# Variants of a minibinder against Entamoeba TATA-box-binding protein-like 1

A phenylalanine on a loop, next to an isoleucine and a proline, formed a hydrophobic landmark in the binding site on Entamoeba TATA-box-binding protein-like 1. Most of the site lay on β-strands, where valines and leucines mingled with asparagines and threonines, accompanied by several lysines and arginines. All structures and binding outcomes described here came from computation, and none was measured.

Target sequence: MSSQSSPISLTNNDLEISSNNNKPIIKQLPVPTNEIEKPVIQNIVATVELDCTINLQDVVRRVRNAEYNPKRFGALIIRITNPKTTALVFHSGKLVVTGGKTVDDSRLAGRKYARILQRLGYNVKFNHFKIQNVVASCDMKFAISLKELIQLAPKITKYEPEIFPGVVYRLADPKMVLLIFASGKIVFTGGKEIEQINKAFSEIYKILLQVANNDN

Starting binder, 65 residues: KELTAEQWGIAFYSVLLPSDGDPEKAAELMKVFIRDEFGFTDEEIAKYEDKIKKVAHPVMDIMNQ

A model of the two together, with the target as the first chain:
Amino acid sequence: MSSQSSPISLTNNDLEISSNNNKPIIKQLPVPTNEIEKPVIQNIVATVELDCTINLQDVVRRVRNAEYNPKRFGALIIRITNPKTTALVFHSGKLVVTGGKTVDDSRLAGRKYARILQRLGYNVKFNHFKIQNVVASCDMKFAISLKELIQLAPKITKYEPEIFPGVVYRLADPKMVLLIFASGKIVFTGGKEIEQINKAFSEIYKILLQVANNDN
Amino acid sequence: KELTAEQWGIAFYSVLLPSDGDPEKAAELMKVFIRDEFGFTDEEIAKYEDKIKKVAHPVMDIMNQ
């Protein structure tokens, strides 16, 4: 008598036909080129509540890869190499993990930092692990007219080149902030996961085509 | 060795949360981040200290949530 698995239900597999021909053809986007790169995660900021006060002077004396200079900054800095990350430890028991490139790495690193403190005798918990911010970037591979961009979308852009050389672009859905540089480099921030960032990329790409700077 | 505009943006937005809205904390955390993630030396970072402070304050005002 053989064991049986559940039947698999199939849906219609229709070819979707979509035509949207409003884009200028001469601003050919490289659908056929492999040079368009989807956003790559550059950093993940995550937080953990240890629910235990931490004597930072005690820890810095007992951990090799730690720095604590309270005159410069009120958190202890610890580093590990696998995953390669940096942690900020606060007296209050707040732990901030930076440098992770995936959520799983950020969580694993957080647990490793908590374990380091536990081995020193601190009664730490691992509560409320939360991805606070995902920072990613990409290269459009074409130059962008920042002046035309702010004229195209004046209510959602700010551009103060004396302060910052990129346009700050507020995307509503997904809710994110993008930094757009004349070189075609884009920084995505405010996302919680890569799929939000990939959606933002698809939306901003269409807009940036309209303001591409094709001068030689 | 110079920081690109992209690197400036990545560094600043990576430290926004842990800086807790404090431009002085943001400036100090940017220096840590630039050293750790982009491989700059302390001497190289010192050349940027005034620029880091100038960027941290007004960009934080622009970027509030």
């Amino acid at each position: 008598m053989s064991s049986q698995s559940s039947p698999i239900s199939l849906t219609n597999n229709d070819l979707e036909i979509s035509s949207n021909n409003n884009k200028p053809i001469i601003k050919q986007l490289p659908v056929p080129t492999n040079e368009i790169e989807k956003p790559v995660i550059q950093n993940i900021v995550a937080t953990v509540e240890l629910d235990c006060t931490i004597n930072l002077q005690d820890v810095v004396r007992r951990v090799r890869n730690a720095e604590y200079n309270p005159k410069r900054f009120g958190a202890l800095i610890i580093r590990i190499t696998n995953p390669k990350t940096t942690a900020l430890v606060f007296h209050s028991g707040k732990l901030v993990v930076t440098g992770g490139k995936t959520v799983d790495d950020s969580r694993l690193a957080g647990r490793k930092y908590a374990r380091i403190l536990q081995r020193l005798g601190y009664n730490v918990k691992f509560n409320h692990f939360k991805i606070q911010n995902v920072v990613a970037s990409c290269d459009m591979k074409f130059a962008i007219s920042l002046k035309e961009l702010i004229q195209l979308a004046p209510k959602i852009t700010k551009y103060e080149p004396e302060i910052f050389p990129g346009v700050v672009y507020r995307l509503a859905d997904p809710k994110m902030v993008l930094l757009i540089f004349a070189s075609g480099k884009i920084v995505f921030t405010g996302g919680k996961e890569i799929e939000q960032i990939n959606k933002a990329f698809s939306e901003i790409y269409k807009i940036l085509l309209q303001v591409a700077n094709n001068d030689n | 060795k110079e920081l690109t505009a992209e690197q400036w943006g990545i560094a600043f937005y990576s430290v926004l949360l842990p800086s807790d809205g404090d431009p002085e904390k943001a400036a100090e955390l940017m220096k840590v981040f630039i050293r750790d993630e982009f491989g700059f030396t302390d001497e190289e970072i010192a050349k940027y200290e005034d620029k880091i402070k100038k960027v941290a304050h007004p960009v934080m005002d622009i970027m509030n949530q």

Three binder helices met the target. Helix 1 lay across the strands, forming hydrogen bonds to target N43, N133 and S137. Helix 2 covered target F73, I77 and L88 and made several salt bridges, while helix 3 reached target I163, V168 and V177. Each round was built on the current lead, the best design so far, and compared with it.

Round 1. Swapping Y13L in helix 1 and I62W in helix 3 left predicted affinity about the same. Binder L13 kept the backbone hydrogen bond to target N133 and added target V135 and V187 to its neighbours. Binder W62 spread over target K158, E160 and I163, while the backbone bond to target R170 passed to binder Q65. The wider contact brought no net benefit, and the starting design remained the current lead.

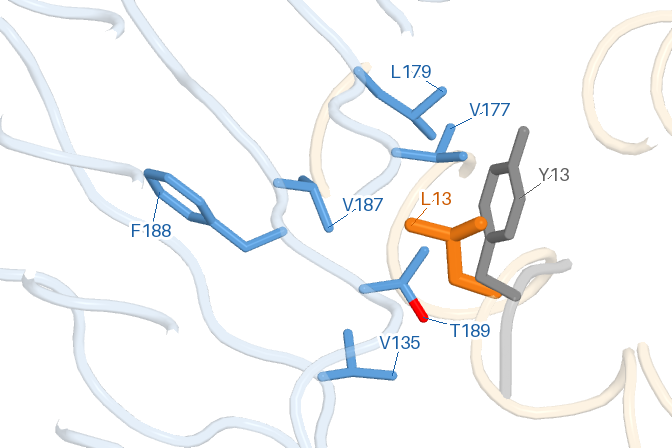
Y13L is shown near target V135, L179, V187 and T189, with the old side chain gray, the new one orange and target residues blue. The close-ups each come from a single predicted structure, whose polar contacts are dashed; the text goes by what most predictions agree on, which may be fewer bonds.

Round 2. With V59L in helix 3, computed binding went up. The valine had only grazed target I163 and F164, whereas the leucine rested against F164. Its extra carbon probably supplied the reach needed to cover part of that aromatic ring. The swap was carried forward.

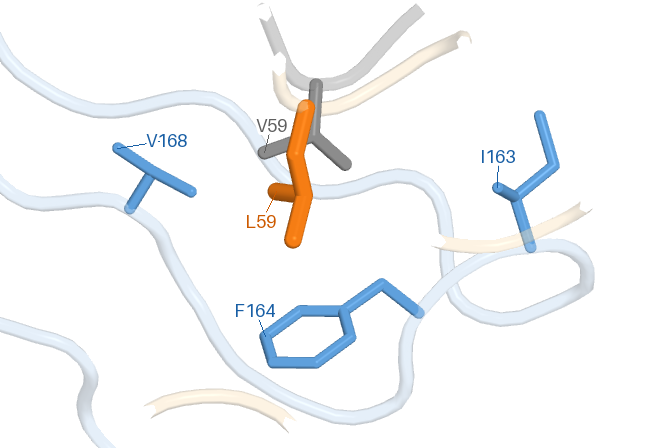
V59L is shown beside target I163, F164 and V168.

Round 3. Predicted affinity fell sharply with S14H in helix 1. The serine had formed a hydrogen bond to target N43, and the histidine variant could not be placed reliably on the target. A bulky ring may not fit where a small hydroxyl approached the strands, although no dependable structure was available to confirm this. Serine was retained.

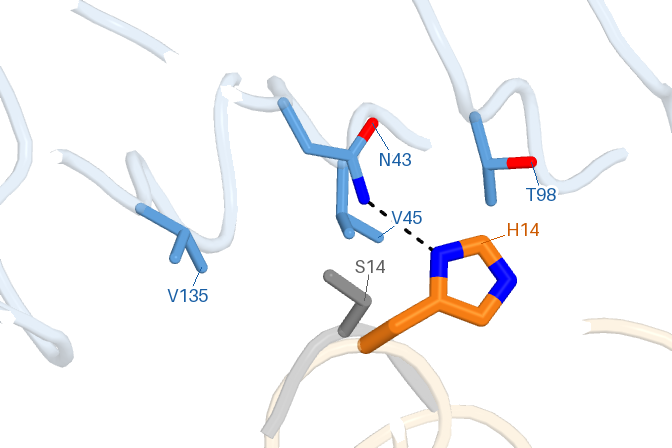
S14H is shown among target N43, V45, T98 and V135.

Round 4. Together, E37Q in helix 2 and Q65Y at the C-terminus were expected to enhance affinity. Binder position 37 exchanged a salt bridge with target K101 for contact with target G99. Binder Q65 had brushed target K158, and the tyrosine found no stable partner. Elsewhere, binder I62 and M63 gained contacts along the loop bearing target F164. Neither swap could be credited alone, and both entered the current lead.

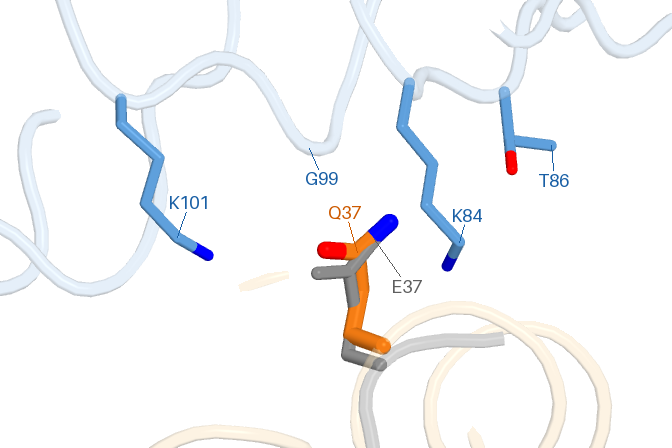
E37Q is shown with target K84, T86, G99 and K101.

Round 5. K25W in helix 2 and P58Y in helix 3 produced a large rise in predicted affinity. Binder W25 lay against target F73, as the lysine had. Binder P58 had touched only target I163, but the tyrosine contacted target E160, I163 and F164 and hydrogen-bonded to the E160 backbone. A ring tipped with a hydroxyl plausibly suited a loop offering both hydrophobic side chains and accessible backbone. Both swaps were kept.

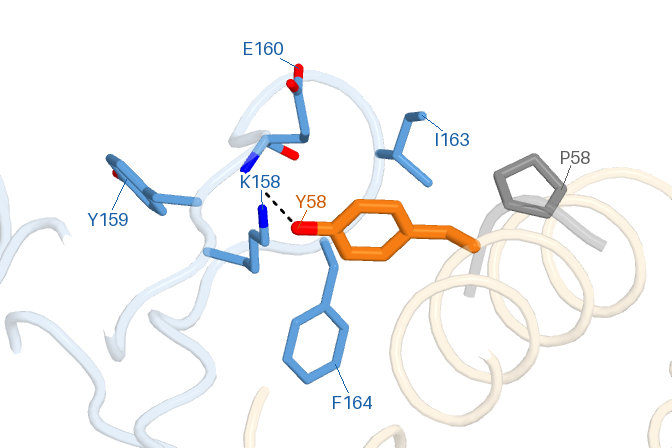
P58Y is shown next to target Y159, E160, I163 and F164.

Round 6. Computed binding went down steeply with P18F in helix 1 and D36E in helix 2. Binder F18 kept target V96 but traded target L88 for V45. Binder E36 preserved the salt bridge to target R79, yet lost the aspartate's hydrogen bonds to target K84 and T86 and came near the like charge of target E67. Either enlargement could have disturbed a close fit, and neither was adopted.

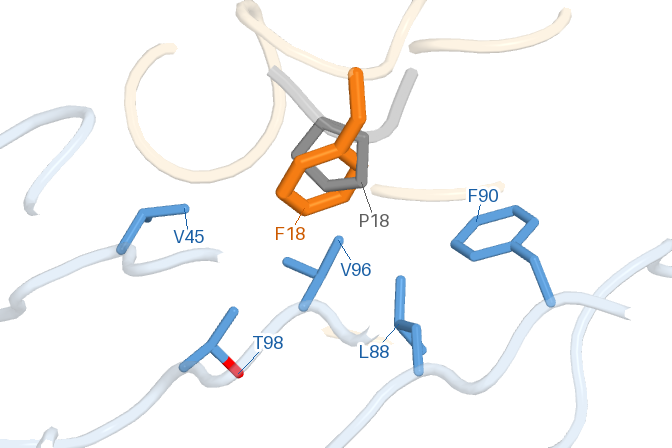
P18F is shown with target V45, L88, F90 and V96.

Round 7. The combination of E6M, W25F and L59Y, one swap per helix, was expected to reduce affinity greatly. Binder M6 touched target S137 and V187 but could not maintain the glutamate's salt bridge to target K185. Binder F25 added target F90, and binder Y59 added target V168. The lost charge pair was one possible cause, though the three effects were not separated. The current lead stood.

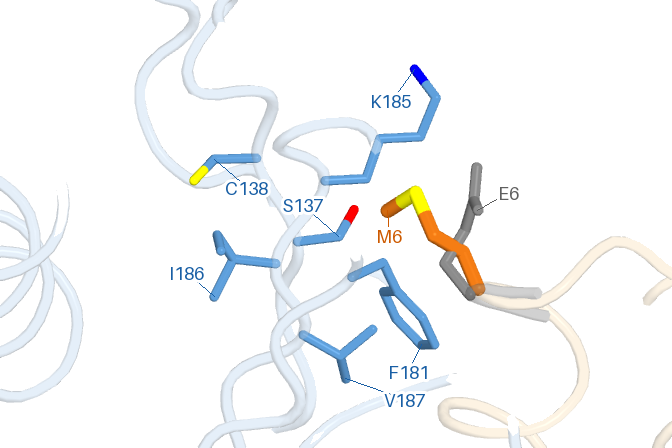
E6M is shown beside target S137, F181, K185 and V187.

Round 8. When G9W and P18W in helix 1 were joined by Q37W in helix 2, predicted affinity fell far below that of the current lead. No trustworthy complex was obtained. Binder G9 had sat close to target F164 and L179, binder P18 against target L88 and V96, and binder Q37 loosely near target T86 and G99. At least one of these spaces probably lacked room for tryptophan, and all three swaps were dropped.

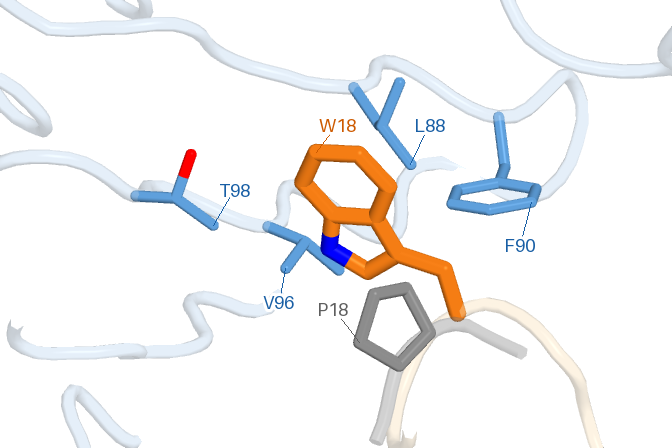
P18W is shown near target L88, F90, V96 and T98.

Round 9. Pairing E6W with G9W in helix 1 sent computed binding down sharply, and the variant was set aside. Its position on the target was again uncertain. The swaps removed the acidic partner of target K185 and put a large ring where glycine had no side chain. Crowding at binder position 9 would fit this round and the previous one, but G9W was not isolated in either.

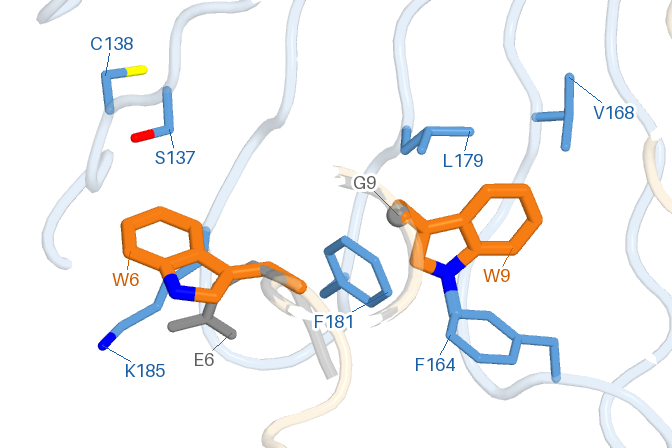
E6W and G9W are shown with target S137, F164, L179, F181 and K185.

Round 10. A5K in helix 1, combined with the reversal Q37E, caused a large fall in predicted affinity. Binder K5 touched target P165 and F181, just as alanine had, and binder E37 regained the salt bridge to target K101. The contacts alone did not explain the loss, although placing a charge against two nonpolar residues may have been costly. Both swaps were discarded.

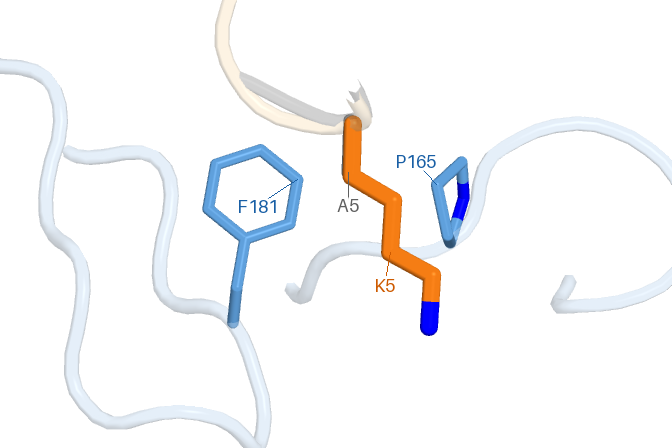
A5K is shown next to target P165 and F181.

Round 11. The single reversal W25K made little difference to computed binding. Lysine still lay on target F73, presumably through its aliphatic stem, although binder E28 lost contact with target R72. Because the tryptophan was dispensable, the large gain in round 5 could be attributed mainly to P58Y. The current lead kept W25.

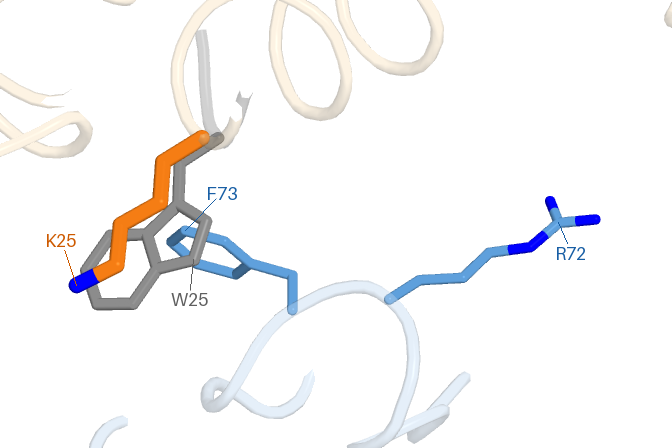
W25K is shown beside target R72 and F73.

Round 12. Predicted affinity rose with W8L and Y13F in helix 1 and the terminal reversal Y65Q. Binder F13 preserved the tyrosine's backbone bond to target N133 and its contacts with target V177, L179 and T189, while binder positions 8 and 65 stayed peripheral. Against target F164, binder V55 gained contact and binder L59 lost it. Shedding a hydroxyl may have suited a largely nonpolar patch, but the contacts offered no clear cause. All three swaps were carried forward.

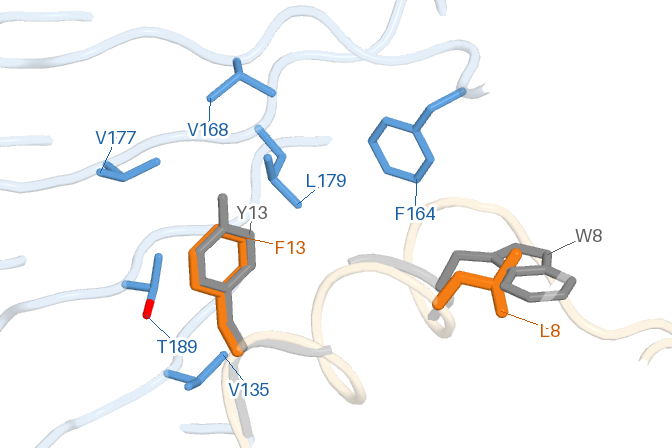
Y13F and W8L are shown with target F164, V177, L179 and T189.

Round 13. F13S was expected to leave affinity roughly unchanged. Serine gave up target V177 and L179, touched target V135 and T189, and retained the backbone hydrogen bond to target N133. That bond needs no particular side chain, which may explain why so large a reduction in size was tolerated. The current lead retained F13.

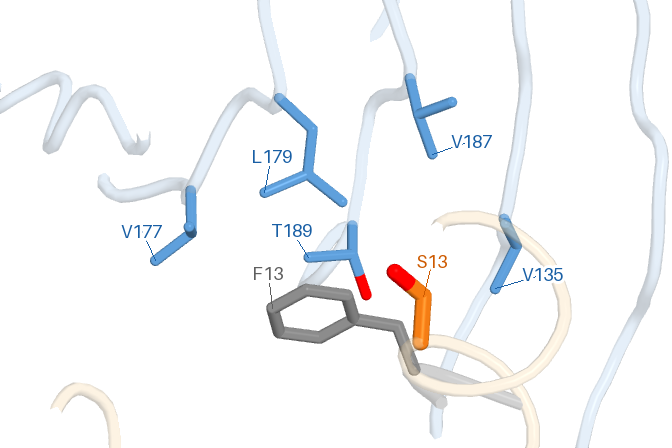
F13S is shown among target V135, V177, L179 and T189.

Round 14. Computed binding held steady with I10V in helix 1 and E28W in helix 2. The smaller valine still reached target Q42, V135 and V187, suggesting that either branched side chain could serve. Binder W28 remained on target R72 and extended to target F73, with no net gain for the pair. Neither swap was taken up.

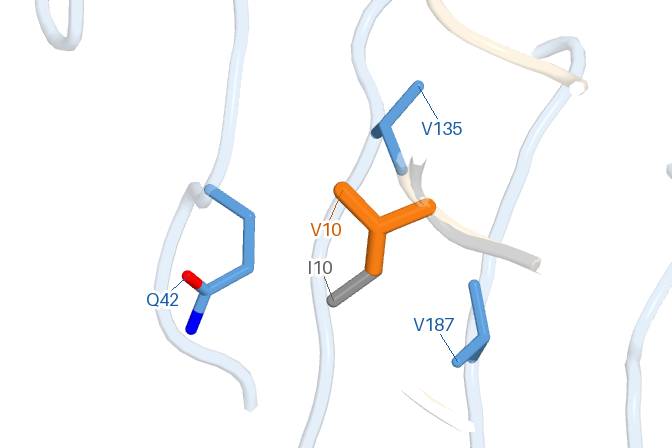
I10V is shown near target Q42, V135 and V187.

Round 15. Two helix 2 swaps, W25K and R35K, scarcely moved predicted affinity. Binder K25 again met target F73. Binder K35 lost the arginine's salt bridge to target E67 while staying near the positive charge of target R79, so that bridge appeared to contribute little. The current lead was unchanged.

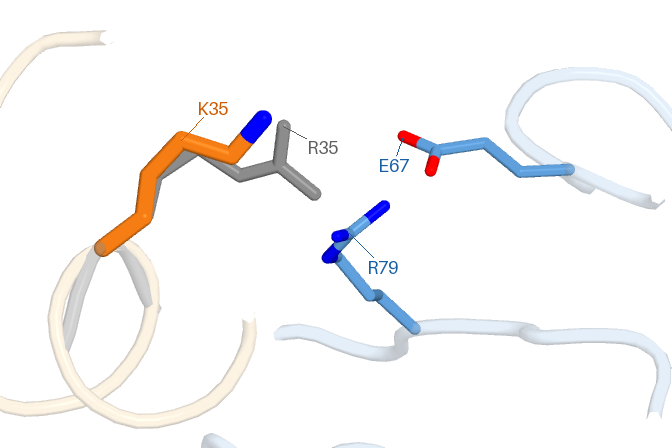
R35K is shown with target E67 and R79.

Round 16. With F13Q in helix 1 and D36Q in helix 2, computed binding went down. Binder Q13 made the same contacts as the tolerated serine of round 13. Binder Q36 found hydrogen bonds to the backbone of target I80 and T85, but lost the salt bridge to target R79 and the bond to target T86. This made D36Q the likelier cause, though it was not tested alone. Neither swap was kept.

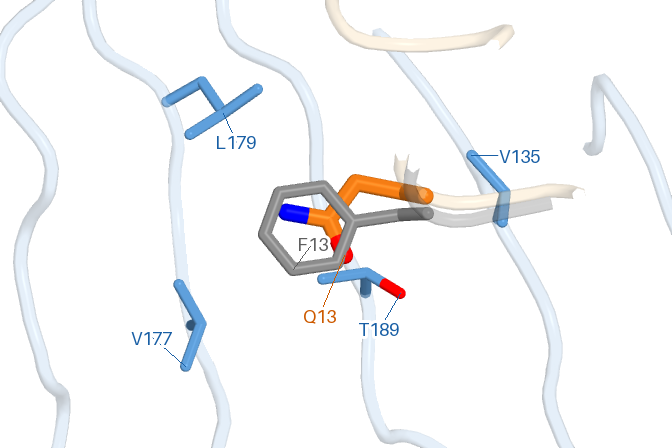
F13Q is shown beside target V135, V177, L179 and T189.

The best design overall came from round 12. It differed from the start by W8L, Y13F, K25W, E37Q, P58Y and V59L, its predicted affinity was far higher, and its interface was modelled with confidence.

Final binder: KELTAEQLGIAFFSVLLPSDGDPEWAAELMKVFIRDQFGFTDEEIAKYEDKIKKVAHYLMDIMNQ

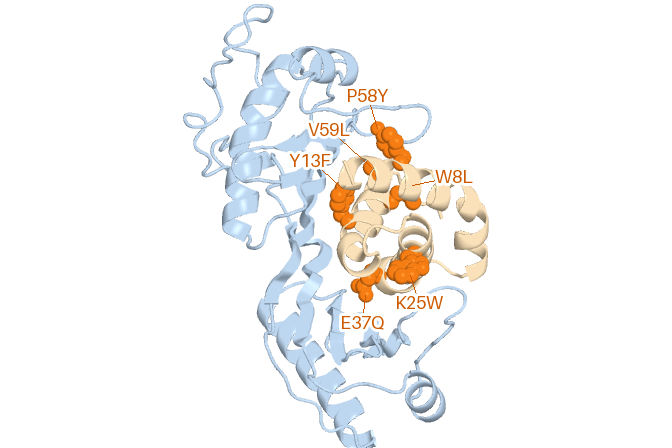
The final complex is shown with the target pale blue, the binder pale orange and the side chains that differ from the start as orange spheres.

The predictions favored a binder whose helix 3 fitted the target loop from E160 to F164. The clearest gains came from tyrosine at binder position 58, which combined ring contacts with a hydrogen bond to the target backbone, and from leucine in place of valine at 59. In helix 1, they favored a small hydrogen-bonding serine at 14, facing target N43. Less direct evidence, from combined swaps, supported compact residues at binder positions 5, 9 and 18, glutamate at 6 near target K185, aspartate at 36 beside target R79 and T86, and neutral glutamine at 37.

Binder positions 10, 13, 25, 28 and 35 tolerated alternatives, with position 13 keeping its backbone bond to target N133 throughout. The changes to avoid, according to the predictions, were bulky rings at the compact positions of helix 1 and replacement of the acidic residues at binder positions 6 and 36, even when a substitute touched more of the target.